User: How does a nanobody grip a site made largely of polar loops, with scattered charges and few nonpolar side chains? The target is a DUF4352 domain-containing protein from Haloplanus.

Target: MERRRLLTACGTAFAGLLAGCGGGGGDATAEPTAKATATETATATATATEAPTATDTATATATPGPDGPTHEVGESFTVGAEGSQIGYRITNLFRTPRIGGQANYATADGSFLIVVLELSNPQDDSISFPNNRFIAWNETQIRYLDDEASPMVADDDRIDVQSIATTTVLSDSSKSGSVVFDLDLDQSYWLRIEPTGDGGETHYVRVGPLSDVEELEGSITG

Starting nanobody: DVQLVESGGGLVQAGGSLRLSCAASGFTFSDYNMYWGRQAPGKGREWVSDINANDGITYYASSVKGRFTISRDNAKNTLYLQMNNLKPEDTALYYCVKIVPGGPPRFSEVWGQGTQVTVSS

The two are predicted to dock like this:
Amino acid sequence: MERRRLLTACGTAFAGLLAGCGGGGGDATAEPTAKATATETATATATATEAPTATDTATATATPGPDGPTHEVGESFTVGAEGSQIGYRITNLFRTPRIGGQANYATADGSFLIVVLELSNPQDDSISFPNNRFIAWNETQIRYLDDEASPMVADDDRIDVQSIATTTVLSDSSKSGSVVFDLDLDQSYWLRIEPTGDGGETHYVRVGPLSDVEELEGSITG
Amino acid sequence: DVQLVESGGGLVQAGGSLRLSCAASGFTFSDYNMYWGRQAPGKGREWVSDINANDGITYYASSVKGRFTISRDNAKNTLYLQMNNLKPEDTALYYCVKIVPGGPPRFSEVWGQGTQVTVSS
Repeated sequence: MERRRLLTACGTAFAGLLAGCGGGGGDATAEPTAKATATETATATATATEAPTATDTATATATPGPDGPTHEVGESFTVGAEGSQIGYRITNLFRTPRIGGQANYATADGSFLIVVLELSNPQDDSISFPNNRFIAWNETQIRYLDDEASPMVADDDRIDVQSIATTTVLSDSSKSGSVVFDLDLDQSYWLRIEPTGDGGETHYVRVGPLSDVEELEGSITG
Repeated sequence: DVQLVESGGGLVQAGGSLRLSCAASGFTFSDYNMYWGRQAPGKGREWVSDINANDGITYYASSVKGRFTISRDNAKNTLYLQMNNLKPEDTALYYCVKIVPGGPPRFSEVWGQGTQVTVSS
């Protein structure tokens, strides 16, 4: 019900305090897991990308359910037609109310969902993670990654992968990392993964009720 | 012209250490993410590690995480790879790599000439 006002700075004139604009992103939670740190050997490149907070494209009519292939956590699949294929494997899902370290953290409006994944590039050039083609979705919501919270995994001792959202994957390589969404704890979601070029199908990975997602244990530590 | 010149390779016993350097020129080094790649004998090229220009966040292939450390010195236009606890499997020609801006979703790669690392058992 409540969209908590984001207390994050609106930026500029604001040495981190301009969230007083009364608008902004959101927050999420995740359960701790032993396998969060054990399943994924992080490989990551951060490109500092100035992505503004994504705006909902709420004009679309909600779909009652997935209209394409669905996959399980741990399953490898490819999205896109020839020349624009990207490989995905979701390895872990976690939730947490806060992400980051003692000196630098974000608090979710709802709950953070941390998606740990392997991104594979079968192309002969480098590719970027397609931020606007990887969304958290249900019948009433379209949510883009939290571009402020996602890089804060770097400061969070509970998470041993970096953000995949600001990195480039070299030709014929794979890289593991994470993205963060601020979602409503009382909702159910899918990850909806769209092709970046012409052609190909939209693919889905079930998140389910966010409250059922494993919460990361412990407090933020520096 | 973009130039990437690697150095610091050599022969080392397993368990040893080496520090690779990459001298970069022909572009504004501080504006670009930088990458290390390698090619072992008889194998294709593979990514090893990279470091962001803006926030300095680092990334590592699973085979090297915890043993290798990437760093950069923007004042010297130089990329580094500290390699510790080297294994015979790390034997390869090591390359500095830069991404060339282009039309998304694909970007061209520029690879240097490489520096040889040989790890003996």

Reply: It has to match polar groups that water would otherwise satisfy, and cover what nonpolar surface there is. All structures and effects here are computed from a model of the interface, not measured. Numbering runs sequentially along each chain, without an antibody scheme.

Initially, binder Tyr35 and Trp47 cover target Leu170, while binder Asp50 pairs with target Lys175. The nanobody's CDR3 loop meets the target around Asp125 and Ser126.

User: Does valine in place of binder Asp55 do anything to binding?

Reply: Yes, it is predicted to weaken it greatly. This CDR2 aspartate has no consistent target partner, yet the variant cannot be placed reliably. The contacts don't explain why.

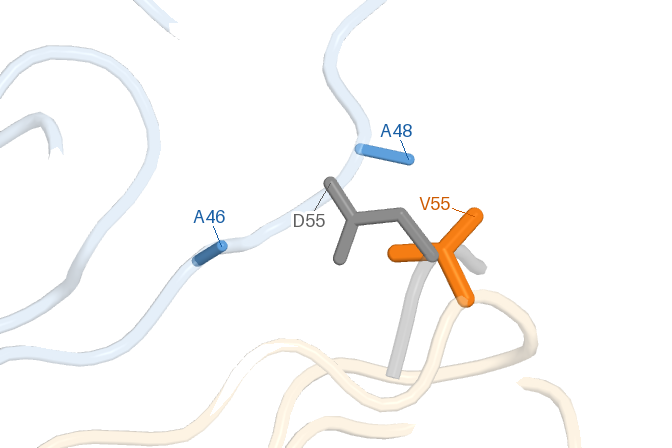
Valine (orange) in place of binder Asp55 (gray), with target Ala46 and Ala48 (blue). The close-ups each come from a single predicted structure, whose polar contacts are dashed; the description keeps to bonds found in a majority of the models.

User: Tell me plainly whether tyrosine in place of binder Arg106 helps or harms.

Reply: It harms predicted binding badly. This CDR3 arginine forms salt bridges with target Asp124 and Asp125, whereas tyrosine yields no dependable complex. A neutral ring probably cannot substitute for positive charge beside this acidic loop.

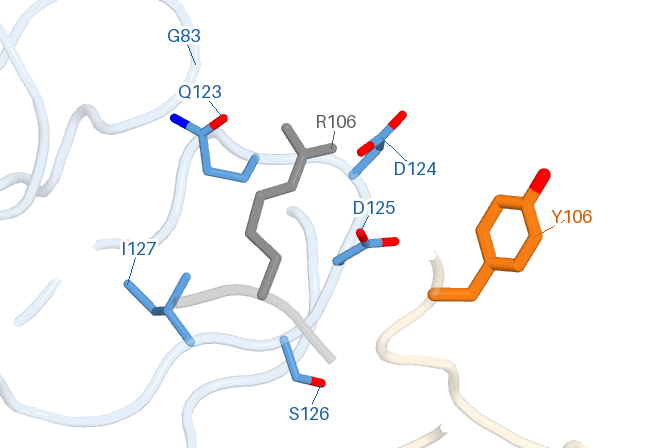
Tyrosine in place of binder Arg106, with target Gln123, Asp124 and Asp125.

User: I'm thinking about serine in place of binder Asn52. Worth it?

Reply: Probably not; binding is predicted to fall steeply. Asn52, in CDR2, only grazes target Thr166, and with serine the docking becomes uncertain. Shorter reach may matter, though so faint a contact explains little.

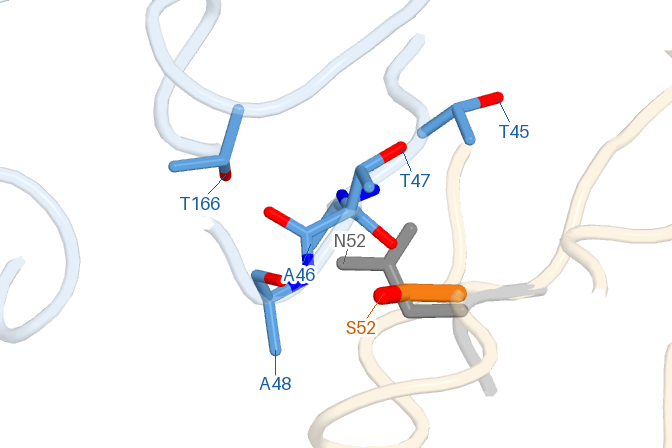
Serine in place of binder Asn52, with target Ala46, Thr47 and Thr166.

User: Would glycine in place of binder Asn54, with arginine in place of Tyr59, help or hurt?

Reply: Hurt, severely, in the prediction. Within CDR2, Asn54 has no regular partner, but Tyr59 lies against target Gln162, Thr167 and Lys175 and hydrogen-bonds to the Ser163 backbone. The variant has no clear placement. Arginine might repel that lysine, but this step cannot separate the replacements.

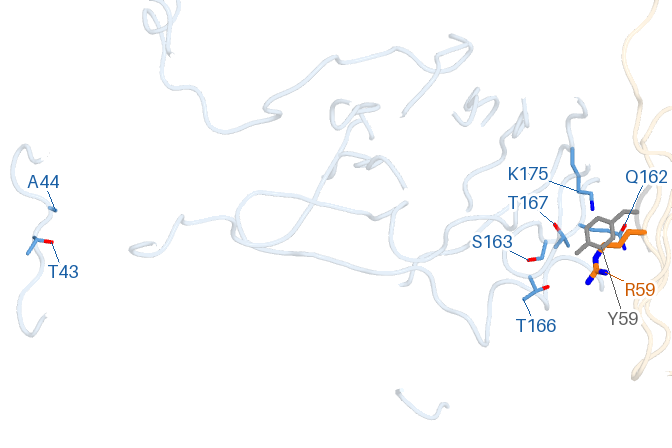
Arginine in place of binder Tyr59, with target Gln162, Ser163, Thr167 and Lys175.

User: Is tyrosine in place of binder Asn33 a gain-of-affinity replacement?

Reply: No, predicted affinity drops sharply, so the starting design remains the current lead. Asn33, in CDR1, makes no lasting target contact, and tyrosine leaves the complex unresolved. No lost contact accounts for this.

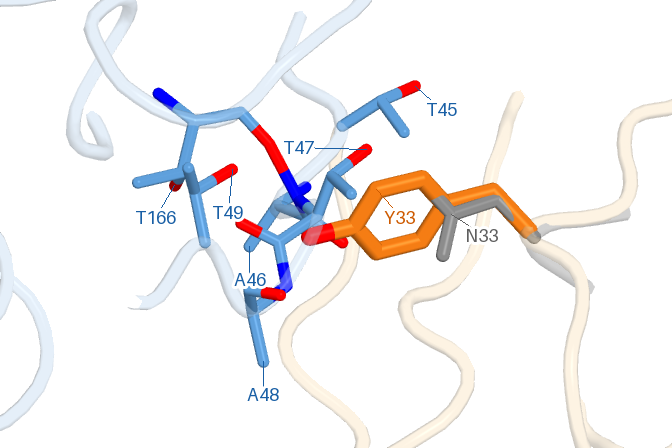
Tyrosine in place of binder Asn33, with target Thr47, Ala48 and Thr166.

User: Does leucine in place of binder Ile99 change binding at all?

Reply: Yes, it greatly strengthens predicted binding, and this becomes the current lead. Isoleucine at this CDR3 position only brushes target Ser126, Thr168 and Leu170; leucine settles against the first two. Branching farther from the backbone seems to fit better. The nanobody also shifts, and its Arg106 gains contact with target Ile127 while losing the Asp124 salt bridge.

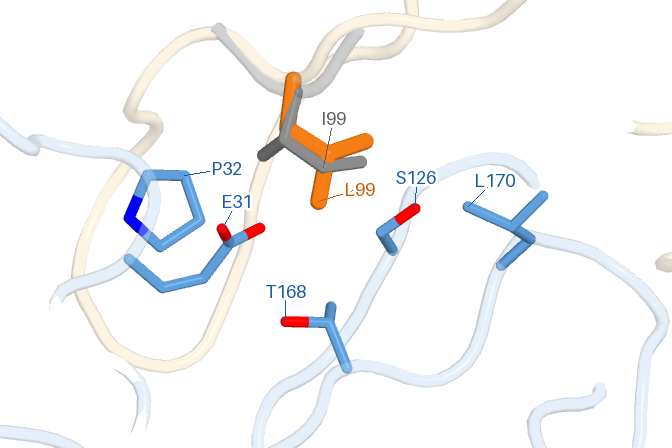
Leucine in place of binder Ile99, with target Ser126, Thr168 and Leu170.

User: Plainly, does valine in place of binder Phe107 help or harm?

Reply: It harms modelled binding greatly. Phe107, in CDR3, rests on target Ser126, and their backbones share a hydrogen bond. Valine gives no trustworthy arrangement. It has the same backbone groups, so the ring may be what holds them in position.

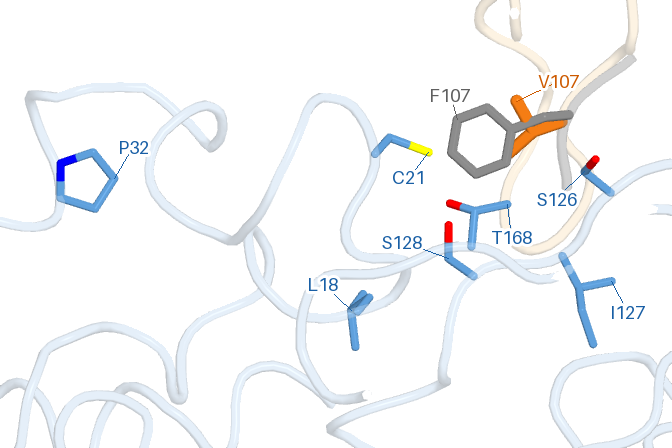
Valine in place of binder Phe107, with target Ser126, Ile127 and Thr168.

User: Is leucine in place of binder Asp31 worth trying?

Reply: Probably, yes. A gain in binding is predicted, and Leu31 joins the current lead. The CDR1 aspartate has no stable partner, and leucine merely skims target Thr29 as the nanobody repositions. That hardly explains the gain.

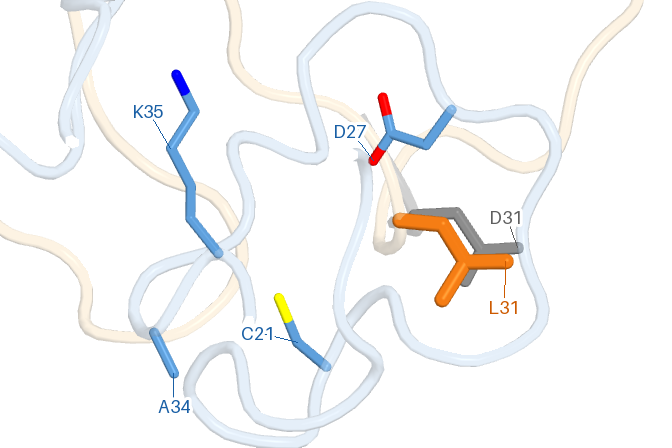
Leucine in place of binder Asp31, with target Cys21, Asp27, Ala34 and Lys35.

User: Would phenylalanine in place of binder Leu99 help or hurt the interaction?

Reply: Hurt, with a large predicted loss. Leucine fits against target Ser126 and Thr168, while phenylalanine leaves the docking in doubt. Since isoleucine also does worse, shape apparently matters here beyond being nonpolar.

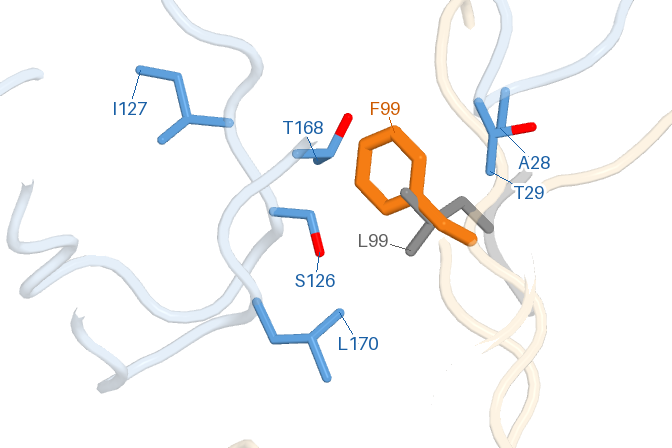
Phenylalanine in place of binder Leu99, with target Ser126, Thr168 and Leu170.

User: Does tyrosine in place of binder Leu31, with alanine in place of Pro101, raise affinity?

Reply: No, expected affinity is much lower. Leu31 skims target Thr29, and Pro101 in CDR3 leans on target Asp27; the variant finds no convincing position. Losing proline could loosen the loop, but either replacement may be responsible.

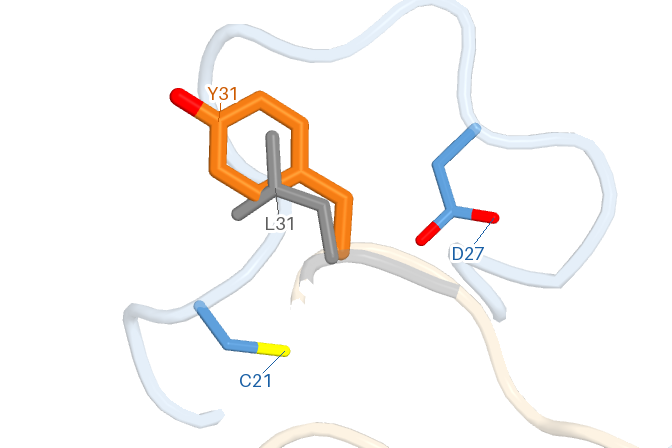
Tyrosine in place of binder Leu31, with target Cys21 and Asp27.

User: Does aspartate in place of binder Arg106 affect binding?

Reply: Yes, predicted binding weakens drastically. Arginine touches target Gln123 and pairs with Asp125, while aspartate gives no reliable complex. Like charges would repel, and the tyrosine result also suggests that this spot favors a positive side chain.

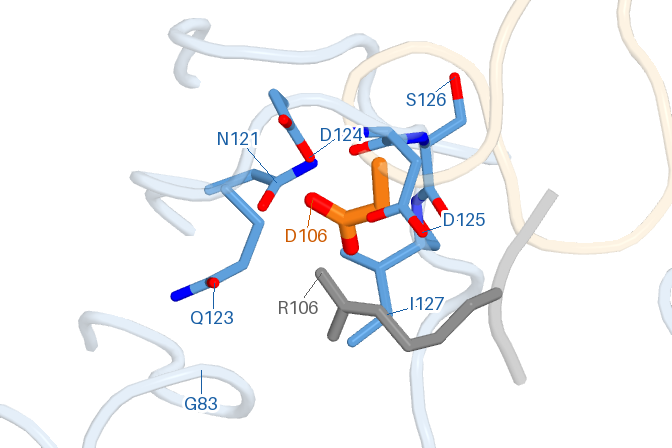
Aspartate in place of binder Arg106, with target Gln123, Asp124 and Asp125.

User: Tell me whether asparagine in place of binder Glu109 helps or harms.

Reply: It harms computed binding by a wide margin. This CDR3 glutamate hydrogen-bonds to target Ser126 and to both the side chain and backbone of Ser171. The variant's placement is unsettled. Shorter and uncharged, asparagine probably cannot maintain that network.

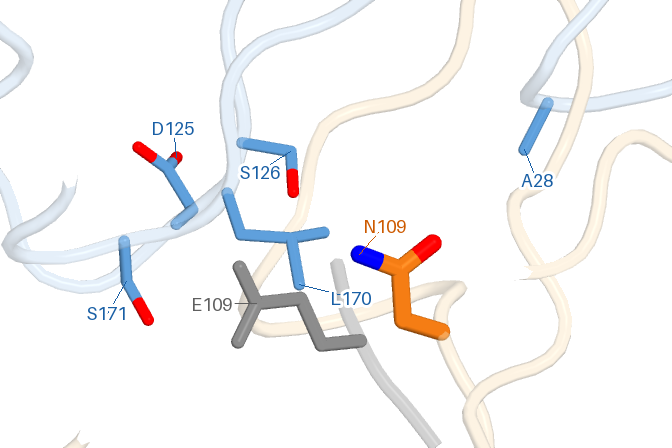
Asparagine in place of binder Glu109, with target Asp125, Ser126 and Ser171.

User: I'm considering isoleucine in place of binder Val100, with valine in place of Pro105. Worth it?

Reply: Probably, yes. Binding is predicted to improve, and both CDR3 replacements enter the current lead. Position 100 has no persistent target contact either way. Val105 keeps proline's backbone hydrogen bond with target Ser128 and its contact with Thr196, and adds nonpolar contact with target Pro130.

As the nanobody shifts, its Phe107 rests against target Ser126. Binder Arg106 gains a hydrogen bond to the target's Gly83 backbone and stops packing against Asp125, though their salt bridge stays. Reaching Pro130 may help, but neither replacement is tested alone.

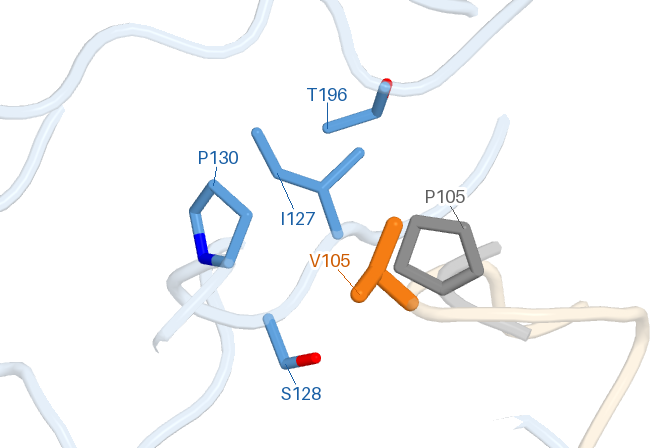
Valine in place of binder Pro105, with target Ser128, Pro130 and Thr196.

User: Would glutamine in place of binder Tyr35, with glutamate in place of Asp50, help or hurt?

Reply: Hurt, heavily, by prediction. In CDR1, Tyr35 covers target Thr168 and Leu170; glutamine still touches Leu170 and hydrogen-bonds to Thr168. In CDR2, glutamate keeps aspartate's bonds to target Thr167 and Lys175 and adds packing against Thr167.

However, the nanobody moves. Its Trp47 and Lys65 lose hydrogen bonds to target Ser173 and Asp160 respectively, and its Tyr59 leaves target Lys175. These losses may outweigh the local gains, though which replacement causes them is unclear.

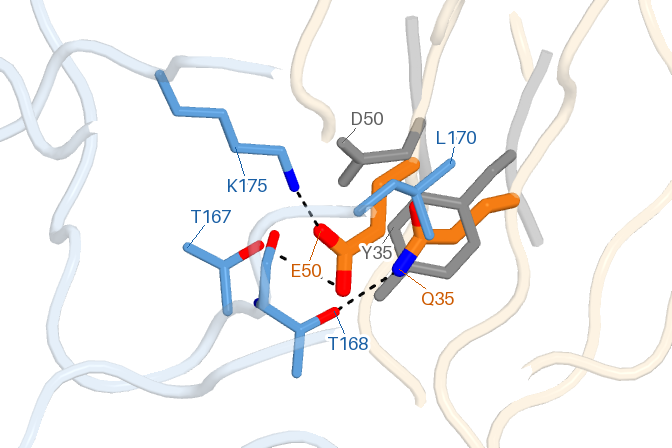
Glutamine in place of binder Tyr35 and glutamate in place of Asp50, with target Thr167, Thr168, Leu170 and Lys175.

User: Is threonine in place of binder Ile57, with tyrosine in place of Arg106, a gain in affinity?

Reply: No, modelled affinity falls far below the current lead's. Ile57, in CDR2, sits against target Ala154 and Gln162, and Arg106 engages target Gly83, Gln123 and Asp125. The variant cannot be positioned with confidence. Tyr106 alone is already damaging in the starting design, so threonine's share is unknown.

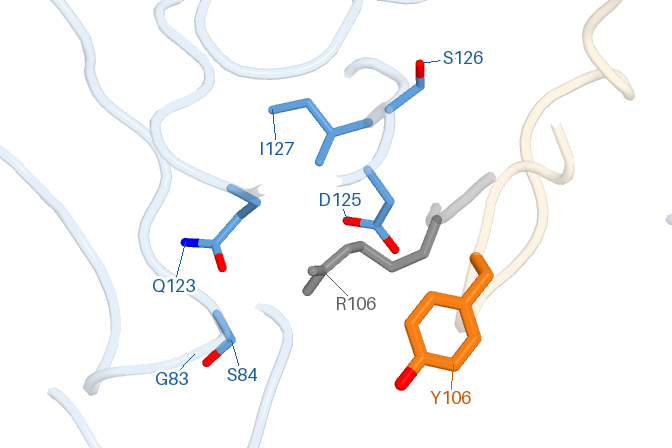
Tyrosine in place of binder Arg106, with target Gly83, Gln123 and Asp125.

User: Which design ranks highest overall?

Reply: The one carrying Leu31, Leu99, Ile100 and Val105. Its interface is confidently modelled, and its predicted binding is far better than the start's.

Its sequence: DVQLVESGGGLVQAGGSLRLSCAASGFTFSLYNMYWGRQAPGKGREWVSDINANDGITYYASSVKGRFTISRDNAKNTLYLQMNNLKPEDTALYYCVKLIPGGPVRFSEVWGQGTQVTVSS

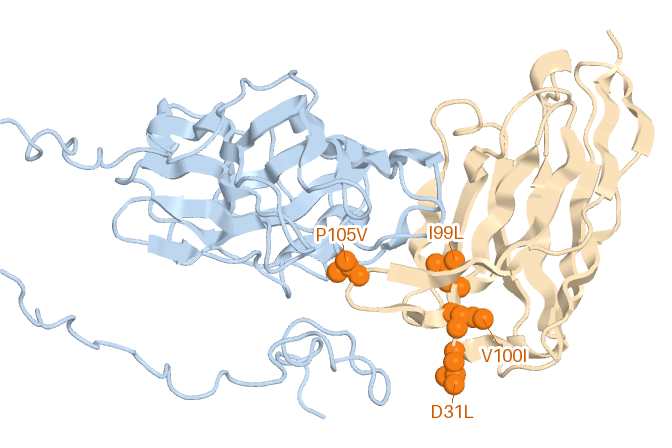
The whole complex, with the target pale blue, the binder pale orange and side chains that differ from the start as orange spheres.

User: What does this target want from a binder?

Reply: The predictions favor a CDR3 whose backbone pairs with target Ser126 and Ser128, supported by well-fitted side chains. That means leucine at binder position 99 against target Thr168, arginine at 106 beside target Asp125, an aromatic ring at 107, and glutamate at 109 linking target Ser126 and Ser171. Binder Val105, reaching target Pro130, is favored together with Ile100; Leu31 is favored for unclear reasons.

Elsewhere, the best model keeps the binder's aromatic Tyr35 and Trp47 over target Leu170, its acidic Asp50 at target Lys175, its Ile57 and Tyr59 against target Gln162, and its basic Lys65 at target Asp160.

The predictions argue against removing the binder's charges at 106 or 109, putting phenylalanine at 99, or shrinking 107. They also favor keeping its Asn33, Asn52 and Asp55: having little target contact does not make a residue safe to replace.